Design review of a nanobody against a cyclophilin TM1367-like domain

The binder covers a surface of strands, loops and a bit of helix, where two tryptophans lie among small nonpolar residues and a pair of glutamates. It belongs to a cyclophilin TM1367-like domain-containing protein from the TACK group. All structures and binding outcomes here are computed, and none is measured.

The target sequence: MKRLRVYTKATGFVEIELLYDRNPKTVNAVLRVLPIESMALRWGDEVYFEVPVYIEKENAQEIVEKGDVAYWDTGHCICIFFGPTPATMRDEIRAAEPVNVFGRVIGDPEVFRRVRSGDKIRLELVRS

The starting nanobody: EVQLVESGGGLVQAGGSLRLSCVASGITFSDIANAWYRQPPGNERDWVATIMKGYTDYADSVKGRFTVSRDNAKNTLYLQMNSLEPEDTATYYCWDFANKIWGQGTLVTVSS

Numbering runs sequentially along each chain, not by an antibody scheme. Binder CDR2 supplies M52, K53, Y55 and D57 to the interface, CDR1 supplies I32, CDR3 supplies F97 and K100, and the framework adds W47. Each step alters the template, meaning the best design so far.

Step 1 makes the changes M52V and D57V. Binder M52 lies against target W43 and W72, while D57 touches target P86 and hydrogen-bonds to the G44 backbone. The variant is a far poorer predicted binder, with no reliable pose. Valine cannot make that side-chain hydrogen bond, which may contribute.

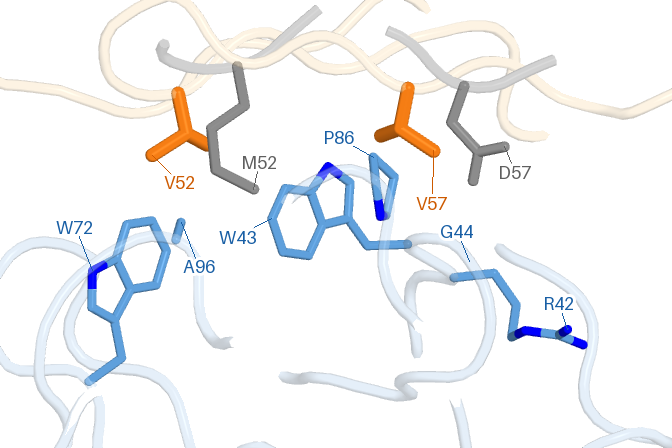
M52V and D57V near target W43, G44, W72 and P86, with old side chains gray, new ones orange and target residues blue. Only one of the repeated predictions is pictured each time, with dashes for its possible hydrogen bonds; a bond that most other predictions lack is treated as absent in the text.

Step 2 pairs Y55P with D57E. The tyrosine covers target W43, P86 and A87, beside the aspartate's bond to target G44. This is a much poorer predicted binder and cannot be placed with confidence. Proline removes the aromatic face and may distort CDR2.

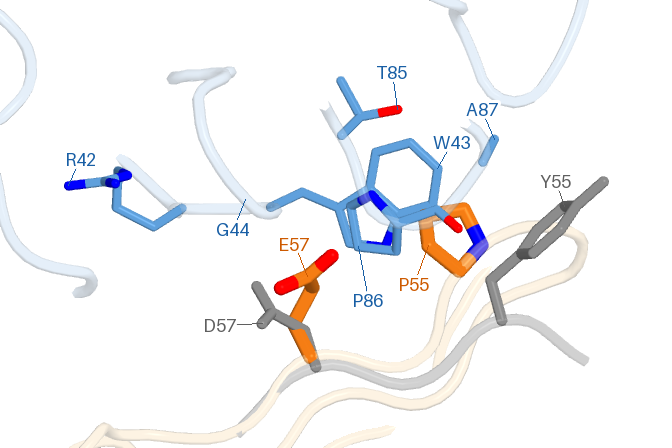
Y55P and D57E, overlaid on the earlier pose, near target W43, G44, P86 and A87.

Step 3 combines I32S, M52I and F97L. Binder I32 touches target T74, M52 both tryptophans, and F97 target L41, G75 and C77. The result is a far better predicted binder and becomes the template. S32 only grazes the surface, I52 keeps the tryptophans and adds target A96, and L97 meets target W72 and C77. Binder T50 gains target W43, and Y55 gains target A96. Smaller neighbors may let CDR2 seat more closely, though no single change can be credited.

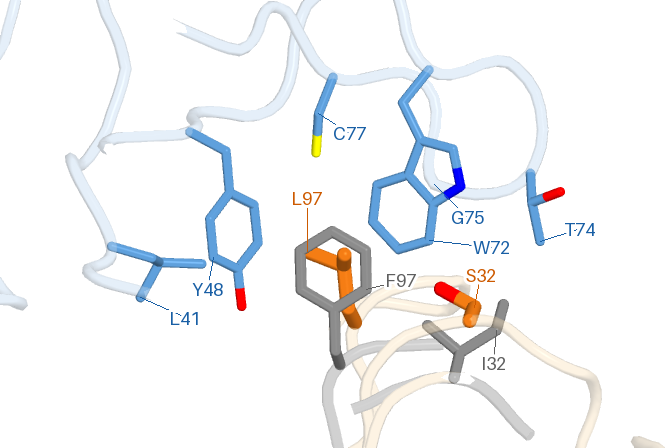
F97L and I32S among target L41, W72, T74, G75 and C77.

Step 4 introduces Y55W and D57W. Both old residues touch target W43 and P86, the tyrosine also A87 and A96. It gives a far poorer predicted binder. The pose shifts: binder W57 takes over that patch, W55 has no stable contact, and T50 and I52 lose target W43. Two indole rings probably crowd the site.

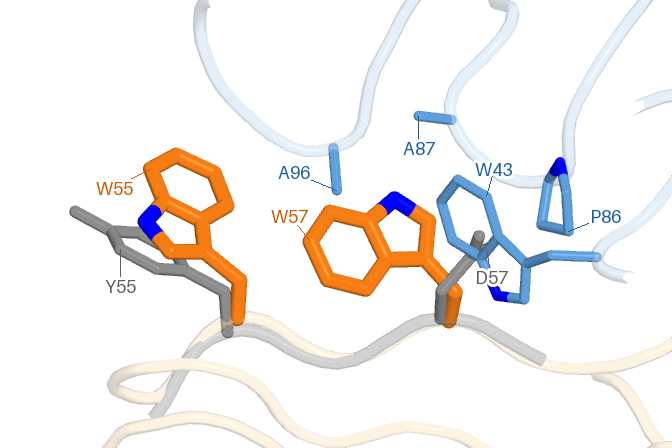
Y55W and D57W by target W43, P86, A87 and A96, with the old binder overlaid on the new pose.

Step 5 tries D31S, S32E and Y55Q. The two CDR1 residues brush target W72 and T74, while Y55 covers the patch around target P86. The variant is a much poorer predicted binder, lacking a dependable pose. Losing the ring or adding a long, charged side chain at 32 could be responsible.

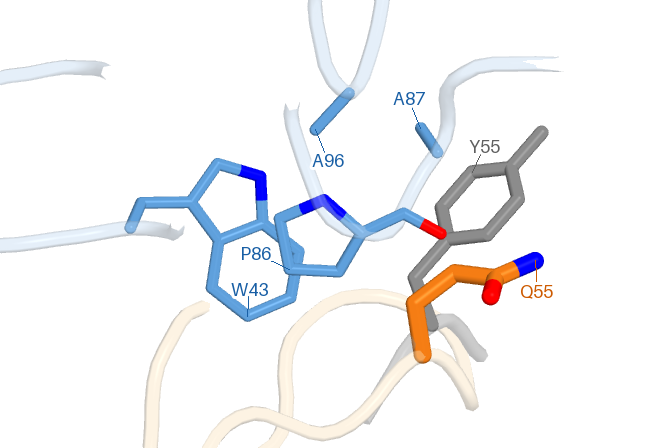
Y55Q beside target W43, P86, A87 and A96.

Step 6 makes D31Y and L97M. Binder D31 skims target W72 and T74, and L97 rests on target W72 and C77. A far poorer predicted binder results. Y31 finds no steady partner, while M97 keeps the leucine's contacts and adds target Y48 and G75. These contacts do not explain the decline.

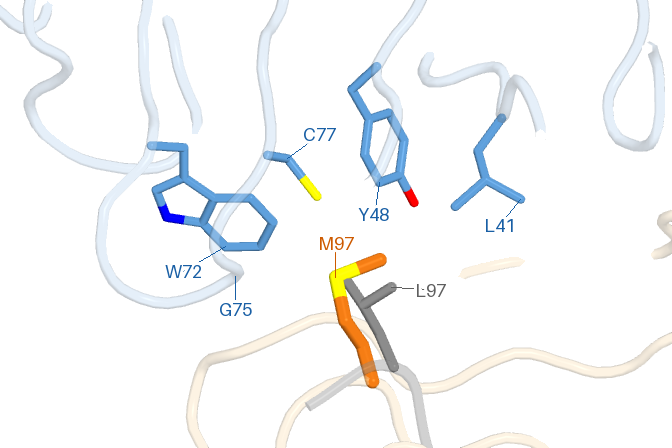
L97M among target L41, Y48, W72, G75 and C77.

Step 7 makes S32T and I52L. The serine lightly touches target W72, T74 and G75, and the isoleucine sits against target W43, W72 and A96. This is a far poorer predicted binder. T32 presses on target W72 and T74, and new contacts form with target M39, R116 and S117, but L52 loses target A96 and T50 loses target W43. The seating of CDR2 seems sensitive to exact side-chain shape.

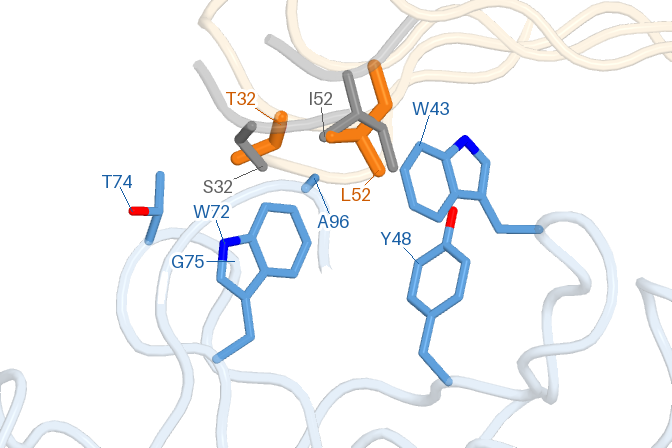
I52L and S32T near target W43, W72, T74 and A96.

Step 8 combines S32L and K53I. Both old residues make only glancing contact, the serine around target T74 and the lysine with target A96 and E97. The variant is a much poorer predicted binder with no trustworthy pose. Leucine may be too bulky, and removing a positive charge near target E97 may also cost something.

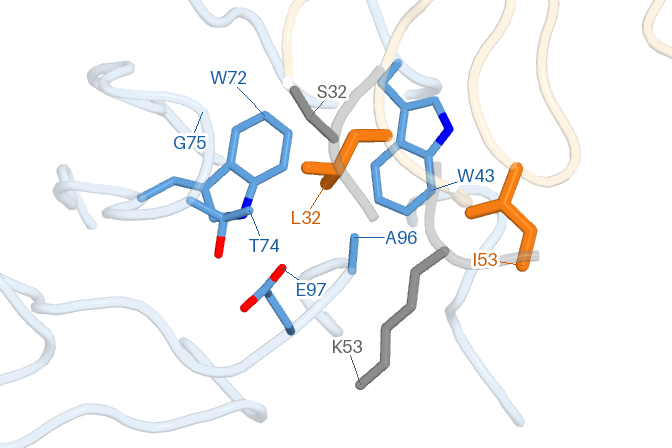
S32L and K53I near target W72, T74, A96 and E97.

Step 9 brings Y55F and D57S to the two residues that share target W43 and P86. It yields a far poorer predicted binder. F55 holds only target W43 and A87, and S57 hardly reaches the surface. Serine is probably too short to support the packing on target P86.

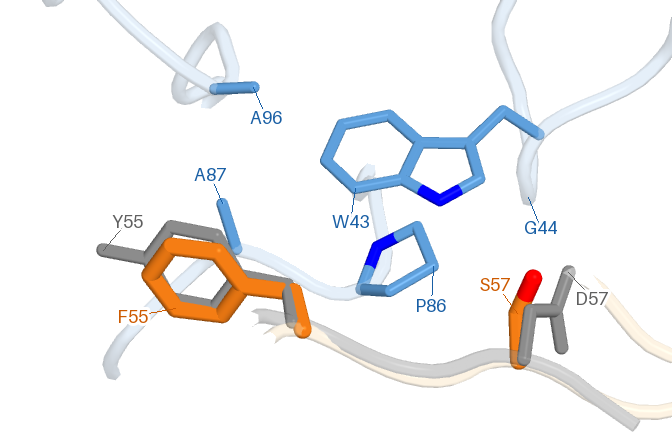
Y55F and D57S beside target W43, G44, P86 and A87.

Step 10 tries Y55K and K100I. The tyrosine spans target W43, P86, A87 and A96, and binder K100 forms a salt bridge with target E50. The outcome is a much poorer predicted binder whose placement is uncertain. Putting charge on a nonpolar patch and removing the salt bridge are both plausible causes.

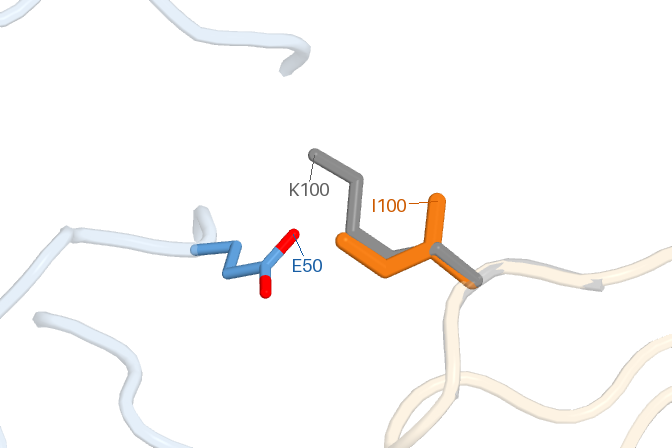
K100I opposite target E50, overlaid on the earlier pose.

Step 11 makes I52L and Y55S, at two positions that both touch target W43 and A96. This variant is a far poorer predicted binder, and no reliable pose emerges. Serine likely leaves the tyrosine's patch uncovered, and leucine may fit less well, as step 7 suggests.

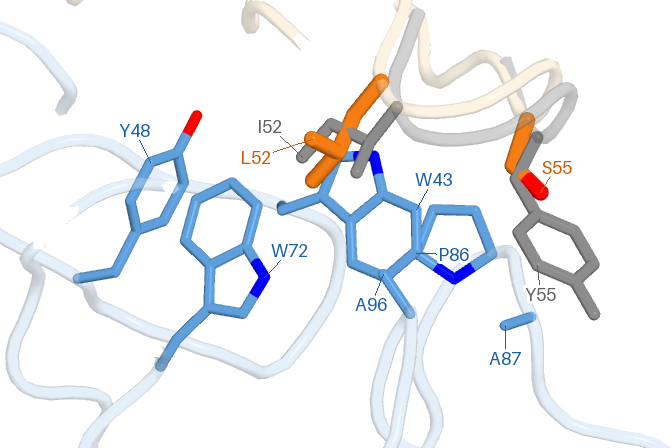
I52L and Y55S near target W43, W72, P86 and A96.

Step 12 pairs Y55F with T56V. The tyrosine lies on target W43, P86, A87 and A96, while the threonine grazes the first two. The variant is a better predicted binder, and both changes enter the template. F55 keeps all but target A96, and V56 just brushes target P86. Binder T50 gains a backbone hydrogen bond to target W43 and K53 gains target A96, while L97 loosens from target W72. The tyrosine hydroxyl appears dispensable, which points to D57S as the likelier problem in step 9.

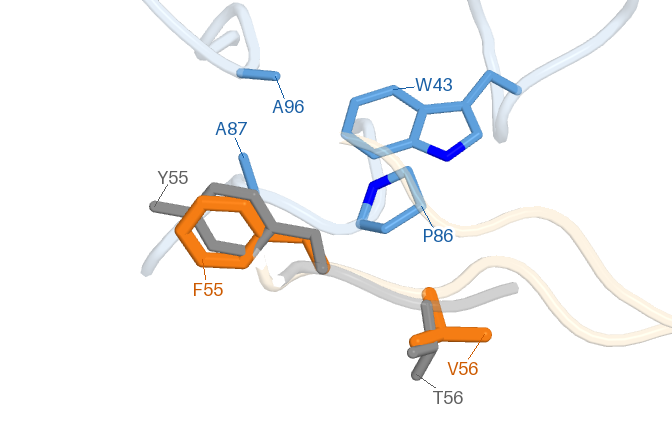
Y55F and T56V beside target W43, P86, A87 and A96.

Step 13 combines I52V, F55M and L97V. Binder I52 now touches target W43, Y48, W72 and A96, F55 covers target W43, P86 and A87, and L97 skims the area around target C77. The result is a far poorer predicted binder. M55 adds target A96, V97 meets target L41 and binder A33 meets target W72, but V52 loses target Y48 and the T50 hydrogen bond disappears. Smaller side chains may fill the aromatic site less fully.

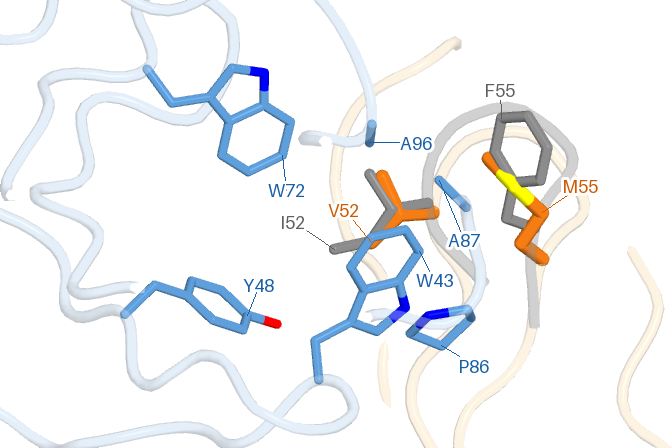
F55M and I52V among target W43, Y48, W72, P86 and A96.

Step 14 makes S32L and D57E. The serine skims target W72, T74 and G75, while the aspartate touches target W43 and P86 and bonds to the G44 backbone. This gives a much poorer predicted binder. E57 preserves those contacts and L32 packs more firmly, with binder K53 bridging to target E97, but I52 loses target A96 and T50 its hydrogen bond. Bulk at 32 may push CDR2 out of position.

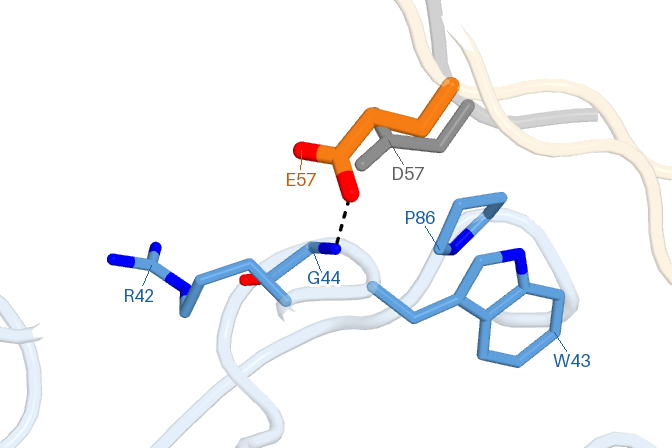
D57E beside target R42, W43, G44 and P86.

Step 15 tries T50V, I52S and D57E. All three old residues touch target W43, with I52 also reaching target Y48, W72 and A96. It is a far poorer predicted binder, without a credible pose. Serine in the middle of the aromatic cluster is the likeliest cause, though it is not tested alone.

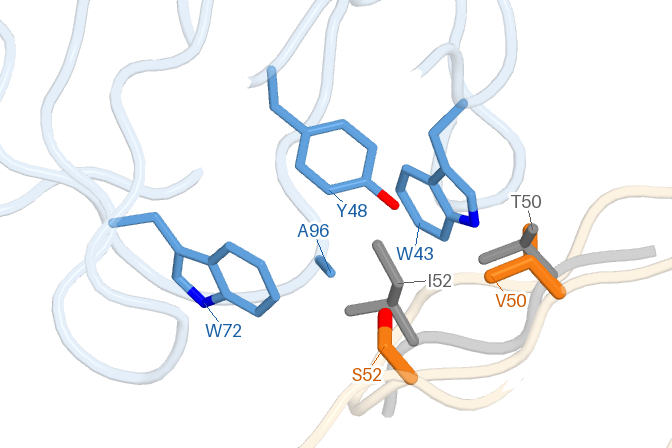
I52S and T50V, overlaid on the earlier pose, near target W43, Y48, W72 and A96.

Step 16 pairs D57E with A98L. The aspartate contacts target W43, G44 and P86, while the CDR3 alanine has no stable partner. The variant is a better predicted binder and becomes the template. E57 keeps the aspartate's contacts, L98 reaches target G75 and F55 gains target A96, although T50 loses its hydrogen bond and K53 its packing. The added nonpolar contact at 98 may explain the gain, and S32L now looks the likelier problem in step 14.

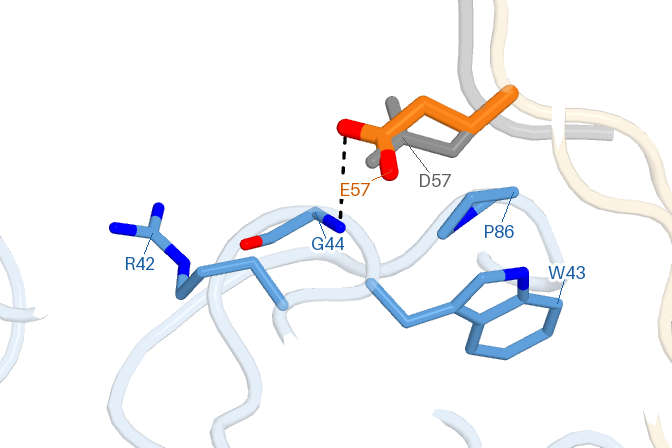
D57E near target R42, W43, G44 and P86.

Step 17 makes F55Y and L98P. The phenylalanine covers target W43, P86, A87 and A96, and the leucine rests on target G75. A much poorer predicted binder results. Y55 keeps the same partners and binder K53 gains target E97, but P98 has no steady contact. Proline probably costs the leucine's packing and may bend CDR3, though the restored hydroxyl could contribute.

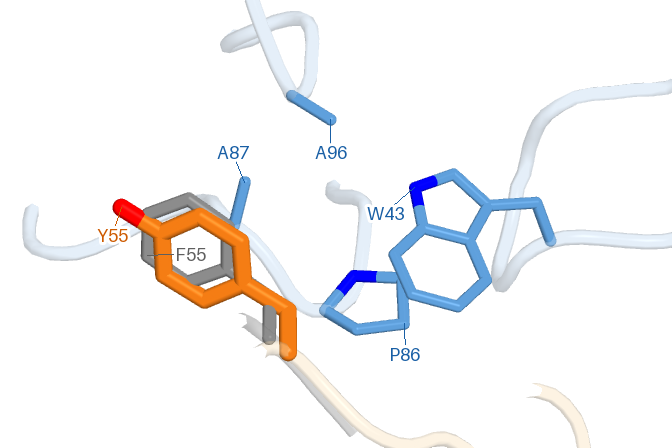
F55Y beside target W43, P86, A87 and A96.

The best design is the template from step 16: EVQLVESGGGLVQAGGSLRLSCVASGITFSDSANAWYRQPPGNERDWVATIIKGFVEYADSVKGRFTVSRDNAKNTLYLQMNSLEPEDTATYYCWDLLNKIWGQGTLVTVSS

It carries I32S, M52I, Y55F, T56V, D57E, F97L and A98L. It is a far better predicted binder than the start, with a confidently modelled interface.

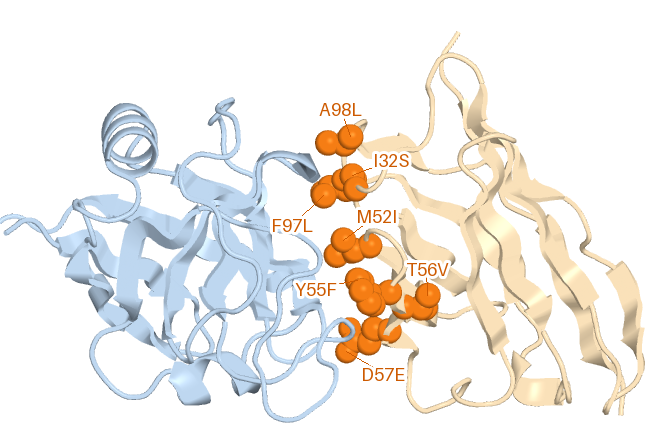
The final complex, with the target pale blue, the binder pale orange and side chains that differ from the start as orange spheres.

Because changes always come in groups, preferences at single positions are inferences. The predictions favor a CDR2 fitted around target W43: threonine at 50, isoleucine at 52 against the aromatic cluster, and phenylalanine at 55 over target P86, A87 and A96, accompanied by valine at 56. At 57 they favor aspartate or glutamate, either of which can accept a hydrogen bond from the target G44 backbone. In CDR3 they favor leucines at 97 and 98, on target W72 and G75, and lysine at 100 opposite target E50. They disfavor side chains larger than serine at 32, substitutes for isoleucine at 52, nonaromatic residues at 55, paired tryptophans at 55 and 57, loss of the acid at 57, and proline at 98.